# Fitting a minibinder to KorC

How can a binder bury greasy side chains without stranding the polar groups beside them? This site on the bacterial transcriptional repressor KorC poses that problem, mixing leucines and aromatic rings with charged residues and backbone groups. Nothing here was made or tested in a laboratory; all structures and outcomes are computed.

Target sequence: MTNDANIRLECLKPAERWAQPSGEEVREVLRLAGLTGGKAAKVLGLGPKGDRTIRRWVGEDTPIPYAAWALLCDYAGLGLIWKEV

Starting 92-residue binder: MKELEREDRRDSSRGFAALLRALLNFQLSFEDEMSRERGKKGSSRKSREELIEEFIRRFEKRFERLAKAFSEEDRALARALFDSVVEDIRRM

The predicted pose of the binder on its target:
Amino acid sequence: MTNDANIRLECLKPAERWAQPSGEEVREVLRLAGLTGGKAAKVLGLGPKGDRTIRRWVGEDTPIPYAAWALLCDYAGLGLIWKEV
Amino acid sequence: MKELEREDRRDSSRGFAALLRALLNFQLSFEDEMSRERGKKGSSRKSREELIEEFIRRFEKRFERLAKAFSEEDRALARALFDSVVEDIRRM
Repeated sequence: MTNDANIRLECLKPAERWAQPSGEEVREVLRLAGLTGGKAAKVLGLGPKGDRTIRRWVGEDTPIPYAAWALLCDYAGLGLIWKEV
Repeated sequence: MKELEREDRRDSSRGFAALLRALLNFQLSFEDEMSRERGKKGSSRKSREELIEEFIRRFEKRFERLAKAFSEEDRALARALFDSVVEDIRRM
């Protein structure tokens, strides 16, 4: 496994300038936040099928919405990406 | 001076996070409702444009409440994000 614990800087931008993260980057932000898929679903308020929603973002079946990504970045300690540091 | 600046950032951060959560739930809920409406037939079926306008009206009311205390900068950022989501919904 060659994955480094990194997220591209272009994913950490305000909504007008952000790059869509890959499924690997979604997995990485969850790891940095210390969140399982189930816990992430709870903190995002996704409801009863929320862990499946998380898995679909990781698997790239559905692109992660900016709002979800931004909240996860906050939990992961990566900053408030909507404000660009 | 620094203490005042810190309080501004905390208030703005908490309020914007609440708006982000509301927007996420709005977007996912709209996708569900659109899917259910596609399964309907007959004259009672709402048009796609009617559904979009209804959701825009509902969220605009929430946006105004959630963004009430935002700085002009944060309100502009939140507005741009909301407009982007609406555009995505219109393209579905």

Initially, the binder's first helix sets Phe16, Leu20 and Leu24 against the target, while its third contributes Leu81. Each variant is built from and compared with the baseline, the best design so far.

## E3P

In what direction, if any, would E3P move binding?

Prediction: Neither way, so the baseline stays. Binder position 3, at the start of helix 1, makes no lasting target contact as glutamate or proline. Helices often tolerate proline in their first turn.

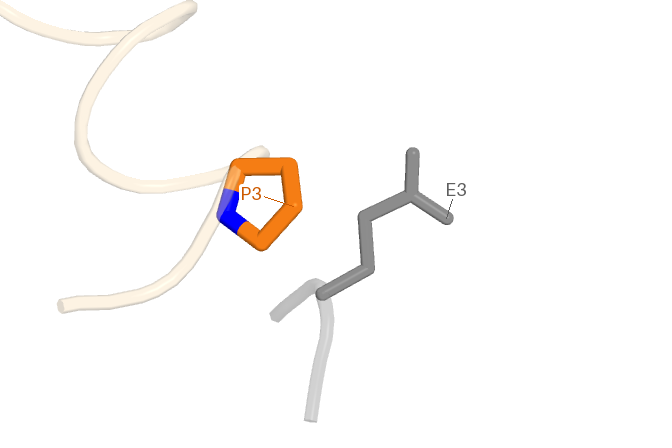
E3P, with the old binder overlaid on the new pose and no target residue near enough to draw; close-ups show old side chains gray, new ones orange and target residues blue. Only one of the repeated predictions is pictured each time, with dashes for its possible hydrogen bonds; the description keeps to bonds found in a majority of the models.

## R21H, L24E and D74N

With R21H, L24E and D74N, would the binder hold on more firmly?

Prediction: No, far less firmly, with no reliable pose. Binder Leu24 normally nestles against target Leu44, Leu46, Pro65 and Ala68, whereas Arg21 and the binder's Asp74 only graze KorC. Burying glutamate's charge is the likeliest problem, though no mutation is isolated.

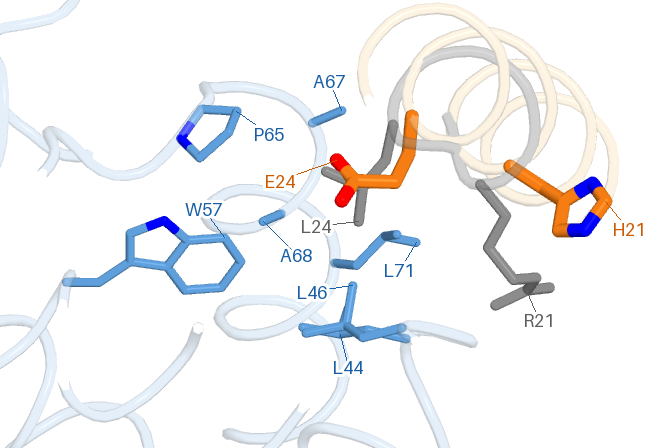
L24E and R21H overlaid on the earlier pose, near target Leu44, Leu46, Pro65 and Leu71.

## F16P

How should F16P rank against the baseline?

Prediction: Far below it. Binder Phe16 rests on target Trp82, and the variant finds no convincing placement. Proline removes the ring and probably disrupts helix 1.

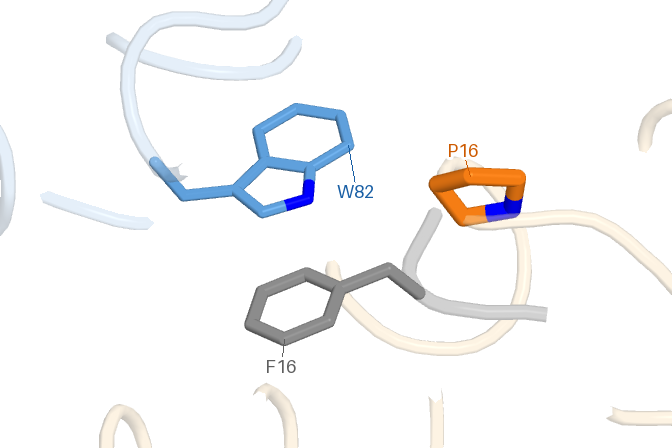
F16P beside target Trp82.

## A17K and A80V

Would A17K with A80V make a stronger or weaker binder?

Prediction: Stronger, and both carry forward. Binder Ala17 only brushes target Leu71; lysine lays its hydrocarbon stem on Leu71 and Trp82 and forms a salt bridge with target Asp74. In helix 3, valine presses against target Glu16, which alanine scarcely reaches. Either mutation could contribute.

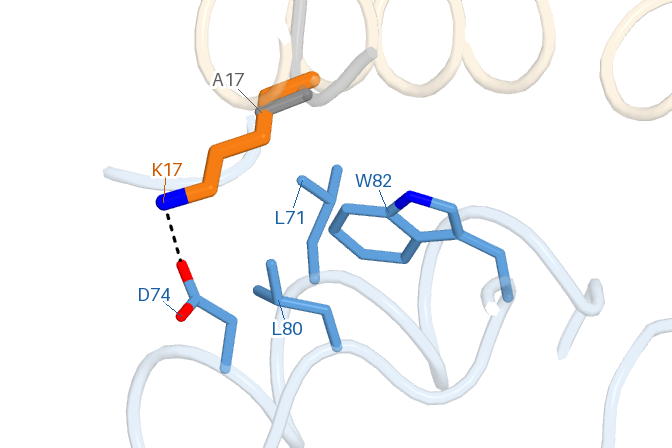
A17K among target Leu71, Asp74, Leu80 and Trp82.

## F16L and R21W

Which way would F16L with R21W move binding?

Prediction: Sharply downward. Binder Leu16 keeps little of phenylalanine's contact with target Trp82. Trp21 trades arginine's hydrogen bond to the target's Val43 backbone for one to Leu44, and leans on Leu44 and Gly45. These additions apparently fail to offset the losses.

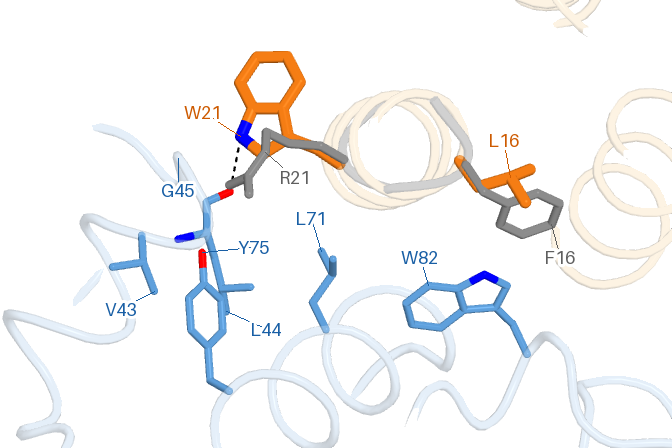
R21W and F16L with target Val43, Leu44, Gly45 and Trp82.

## L20F and L24Y

Would L20F and L24Y give a firmer hold?

Prediction: No, a far weaker one, with no dependable pose. Binder Leu20 fits against target Ala67, Leu71 and Trp82, and Leu24 against the patch around Leu46 and Trp57. Aromatic rings may be too bulky for one or both spaces.

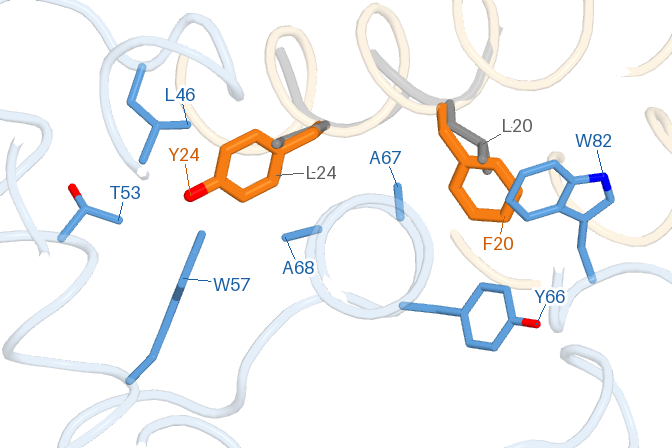
L24Y and L20F overlaid on the earlier pose, near target Leu46, Trp57, Ala67 and Trp82.

## S84A

Where should S84A rank relative to the baseline?

Prediction: Above it, becoming the new baseline. Binder Ser84 has no persistent contact, while alanine lightly touches target Ala15. Binder Arg21 loses its bond to target Val43, so contacts explain little. Alanine may instead stabilize helix 3.

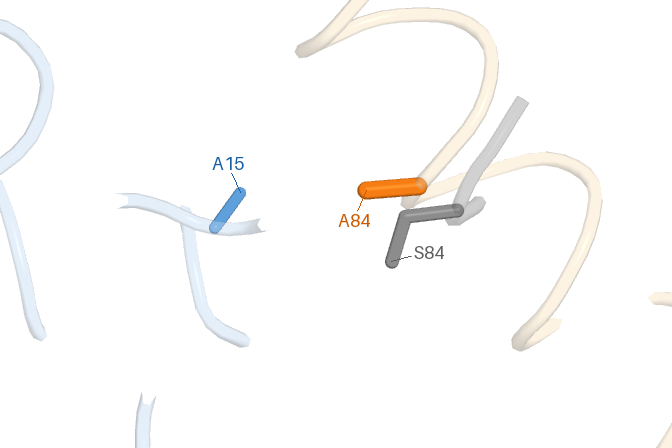
S84A beside target Ala15.

## S13L

Would S13L leave the binder stronger or weaker?

Prediction: Neither, and the baseline stays. Binder Ser13 skims target Leu80 and Lys83; leucine settles onto Leu80 and Trp82. Binder Arg21 regains its Val43 bond, but Lys17 loses contact with Trp82, perhaps cancelling the gains.

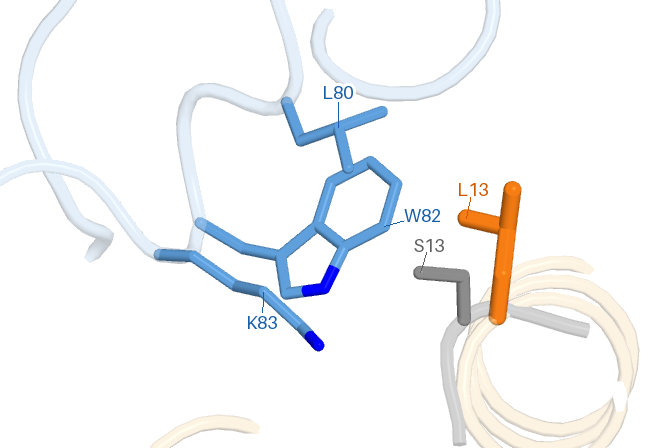
S13L near target Leu80, Trp82 and Lys83.

## F16L and Q27L

In what direction would F16L with Q27L shift binding?

Prediction: Far downward. Binder Phe16 lies against target Trp82 and Lys83, which leucine hardly reaches. Position 27 contacts target Pro65 as either glutamine or leucine, making the lost ring the likelier cause.

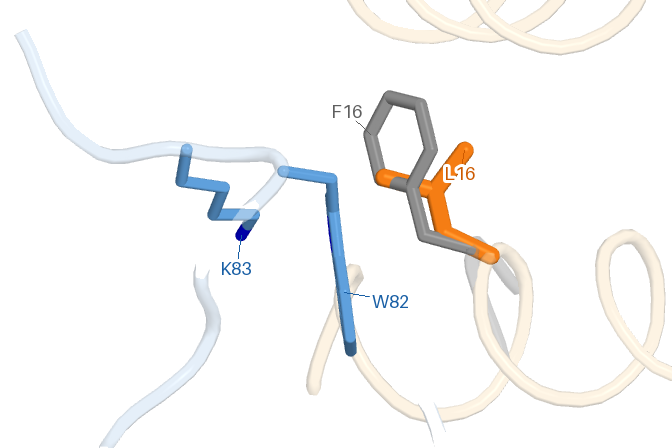
F16L beside target Trp82 and Lys83.

## L77A and L81F

With L77A and L81F, would the binder grip more tightly?

Prediction: No, much less tightly. In helix 3, Ala77 gives up leucine's contact with target Lys83 and just grazes Trp82. Phe81 adds target Ala67 and Ala70 to leucine's partners, Tyr66 and Trp82. Meanwhile, binder Phe16 loses target Lys83, and Arg21 its hydrogen bond to target Tyr75. A cavity, crowding or both could be responsible.

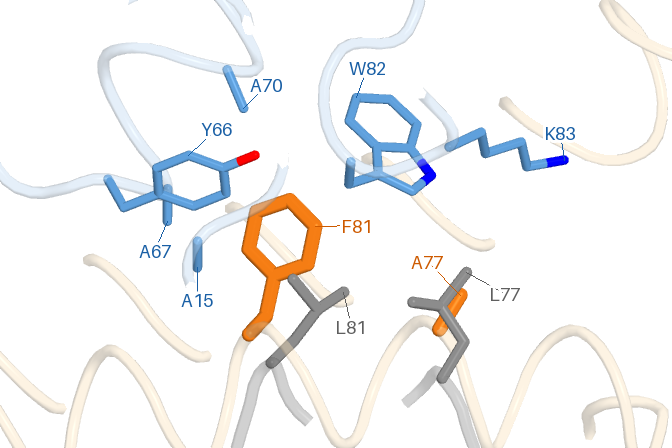
L81F and L77A with target Tyr66, Ala67, Ala70, Trp82 and Lys83.

## L24K and A84S

How should L24K with A84S rank?

Prediction: Far below the baseline, without a trustworthy pose. Binder position 84 reverts to serine, which earlier designs accommodate. Suspicion therefore falls on Lys24, which would bring a charge to the target's nonpolar Leu44 and Leu46.

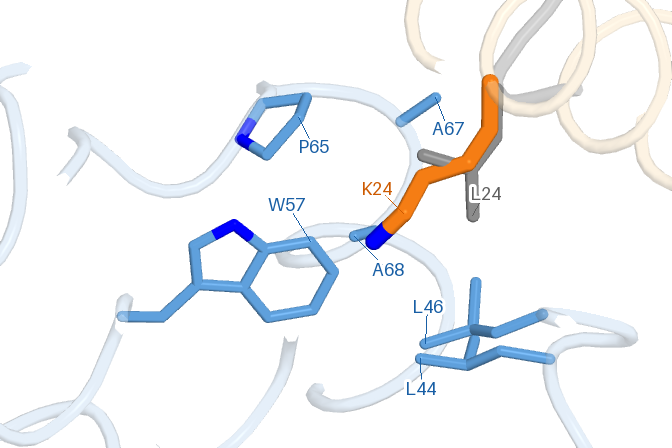
L24K overlaid on the earlier pose, near target Leu44, Leu46, Trp57 and Pro65.

## F16A, E37V and R58K

Would F16A, E37V and R58K yield a stronger or weaker binder?

Prediction: Much weaker. Binder Ala16 still meets target Trp82 but not Lys83, and binder Leu81 slips off Trp82. Positions 37 and 58 make no steady target contact before or after, so shrinking Phe16 probably matters most.

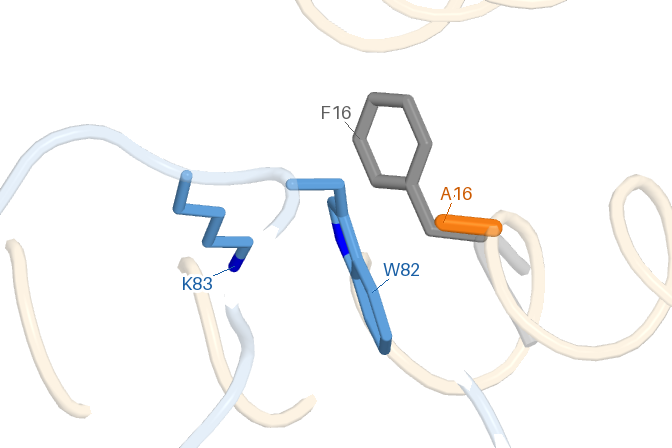
F16A beside target Trp82 and Lys83.

## E3P, S13L and L81I

Which way would E3P, S13L and L81I together move binding?

Prediction: Upward, and all three join the baseline. Binder Pro3 stays clear of KorC, Leu13 again covers target Leu80 and Trp82, and Ile81 keeps leucine's partners, Tyr66 and Trp82. Binder Arg21 recovers its Val43 bond, while Phe16 loses Lys83. E3P and S13L are each neutral alone, suggesting that isoleucine's shape, or the combination, helps.

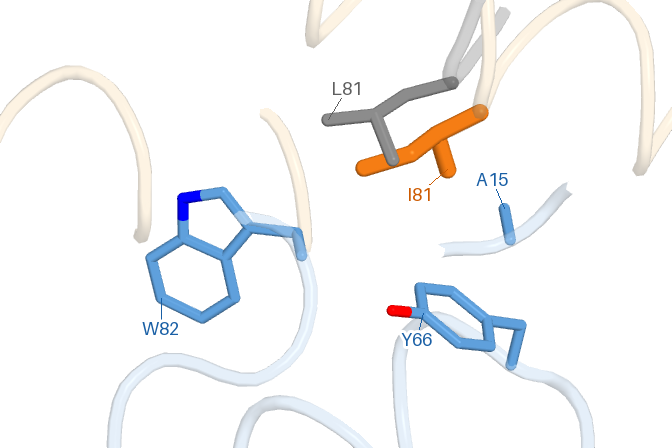
L81I near target Ala15, Tyr66 and Trp82.

## F26M and S43R

Would F26M and S43R tighten the hold?

Prediction: No, it is about as firm, and neither is kept. Binder position 26 in helix 1 and position 43 in a loop lack steady target contacts throughout. Elsewhere, binder Leu20 gains target Ala70 while Ile81 loses Tyr66.

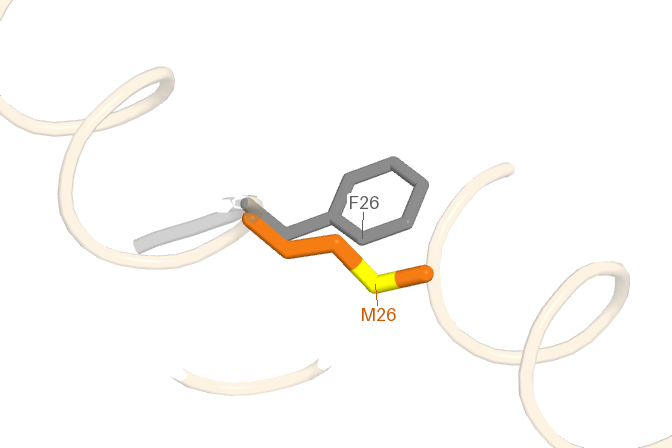
F26M, with no target residue near enough to draw.

## F16V

Where should F16V rank against the baseline?

Prediction: Far below it. Binder Val16 still contacts target Trp82, though Arg21 loses its bond to target Tyr75. A small, branched side chain presumably cannot replace a broad aromatic face.

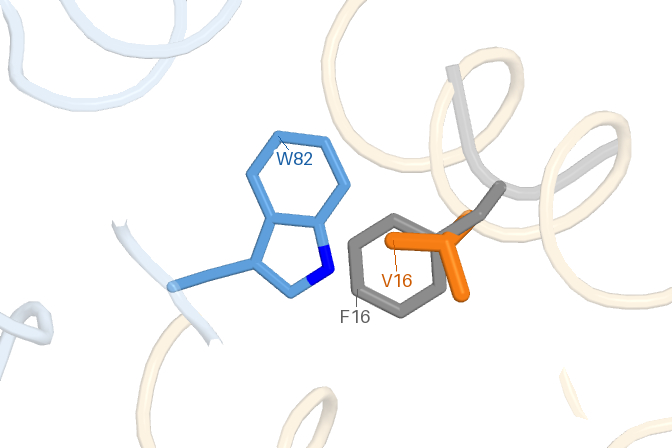
F16V beside target Trp82.

## N25K and E54A

Would N25K with E54A strengthen or weaken the binder?

Prediction: Neither, so the baseline stands. Binder Asn25 brushes target Gly45 and Leu46, and lysine only Gly45. Position 54, in helix 2, has no lasting target contact either way. Little interface appears to be at stake.

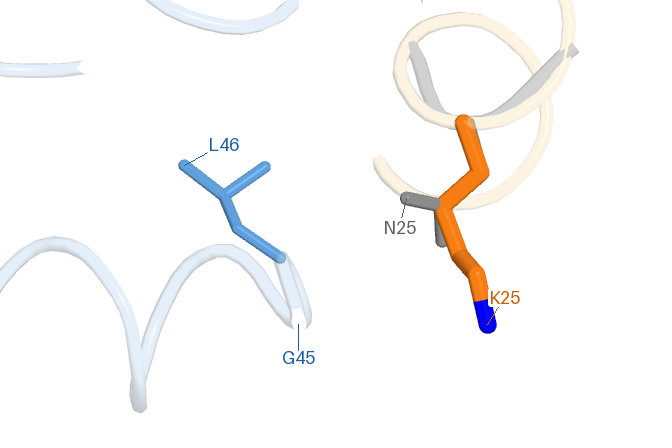
N25K near target Gly45 and Leu46.

## Q27G

In what direction would Q27G move binding?

Prediction: Downward, so it is dropped. Glycine removes binder Gln27's contact with target Pro65 and may loosen helix 1. Binder Leu20 loses target Ala67, and Arg21 its hydrogen bonds to Val43 and Tyr75. New contacts, from Arg21 to target Leu71 and from Asn25 to the Leu44 backbone, seemingly fall short of compensating.

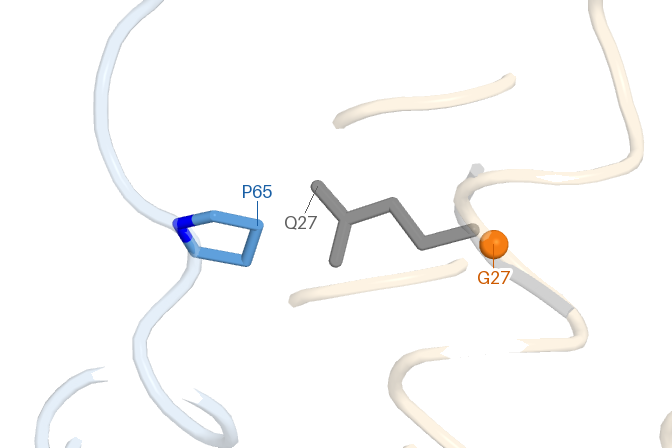
Q27G beside target Pro65.

## What KorC asks of a binder

The best design carries E3P, S13L, A17K, A80V, L81I and S84A. It has a confidently modelled interface and is predicted to bind far better than the start.

Final sequence: MKPLEREDRRDSLRGFKALLRALLNFQLSFEDEMSRERGKKGSSRKSREELIEEFIRRFEKRFERLAKAFSEEDRALARVIFDAVVEDIRRM

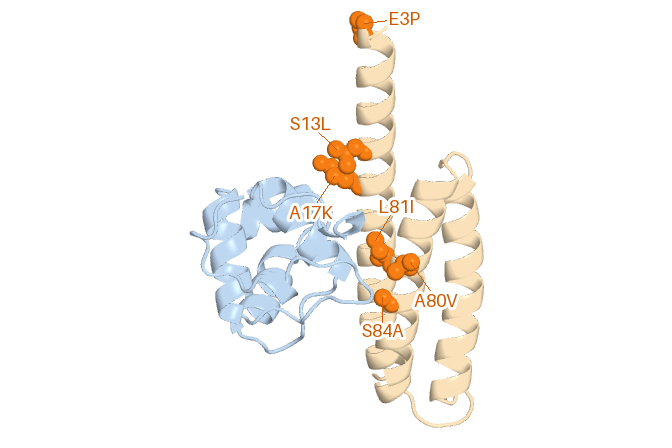
The final complex, with the target pale blue, the binder pale orange and side chains that differ from the start as orange spheres.

The predictions favor a hydrophobic stripe along binder helix 1: an aromatic Phe16 against target Trp82, with leucines at 20 and 24 fitting the surface from target Leu71 to Leu44 and Leu46. Binder Leu13 on target Leu80, Gln27 on Pro65 and Leu28 on Trp57 extend it.

Long, basic side chains suit the polar border. Binder Lys17 pairs with target Asp74, while Arg21 hydrogen-bonds to target Tyr75 and the Val43 backbone. Helix 3 favors aliphatic residues: Leu77 against target Lys83, Val80 against Glu16, Ile81 against Tyr66 and Trp82, and a small Ala84.

The predictions disfavor smaller residues or proline at binder position 16, and glycine at 27. On the less certain evidence of combined mutations, they also argue against charge at 24, aromatic bulk at 20 or 24, and pairing alanine at 77 with phenylalanine at 81.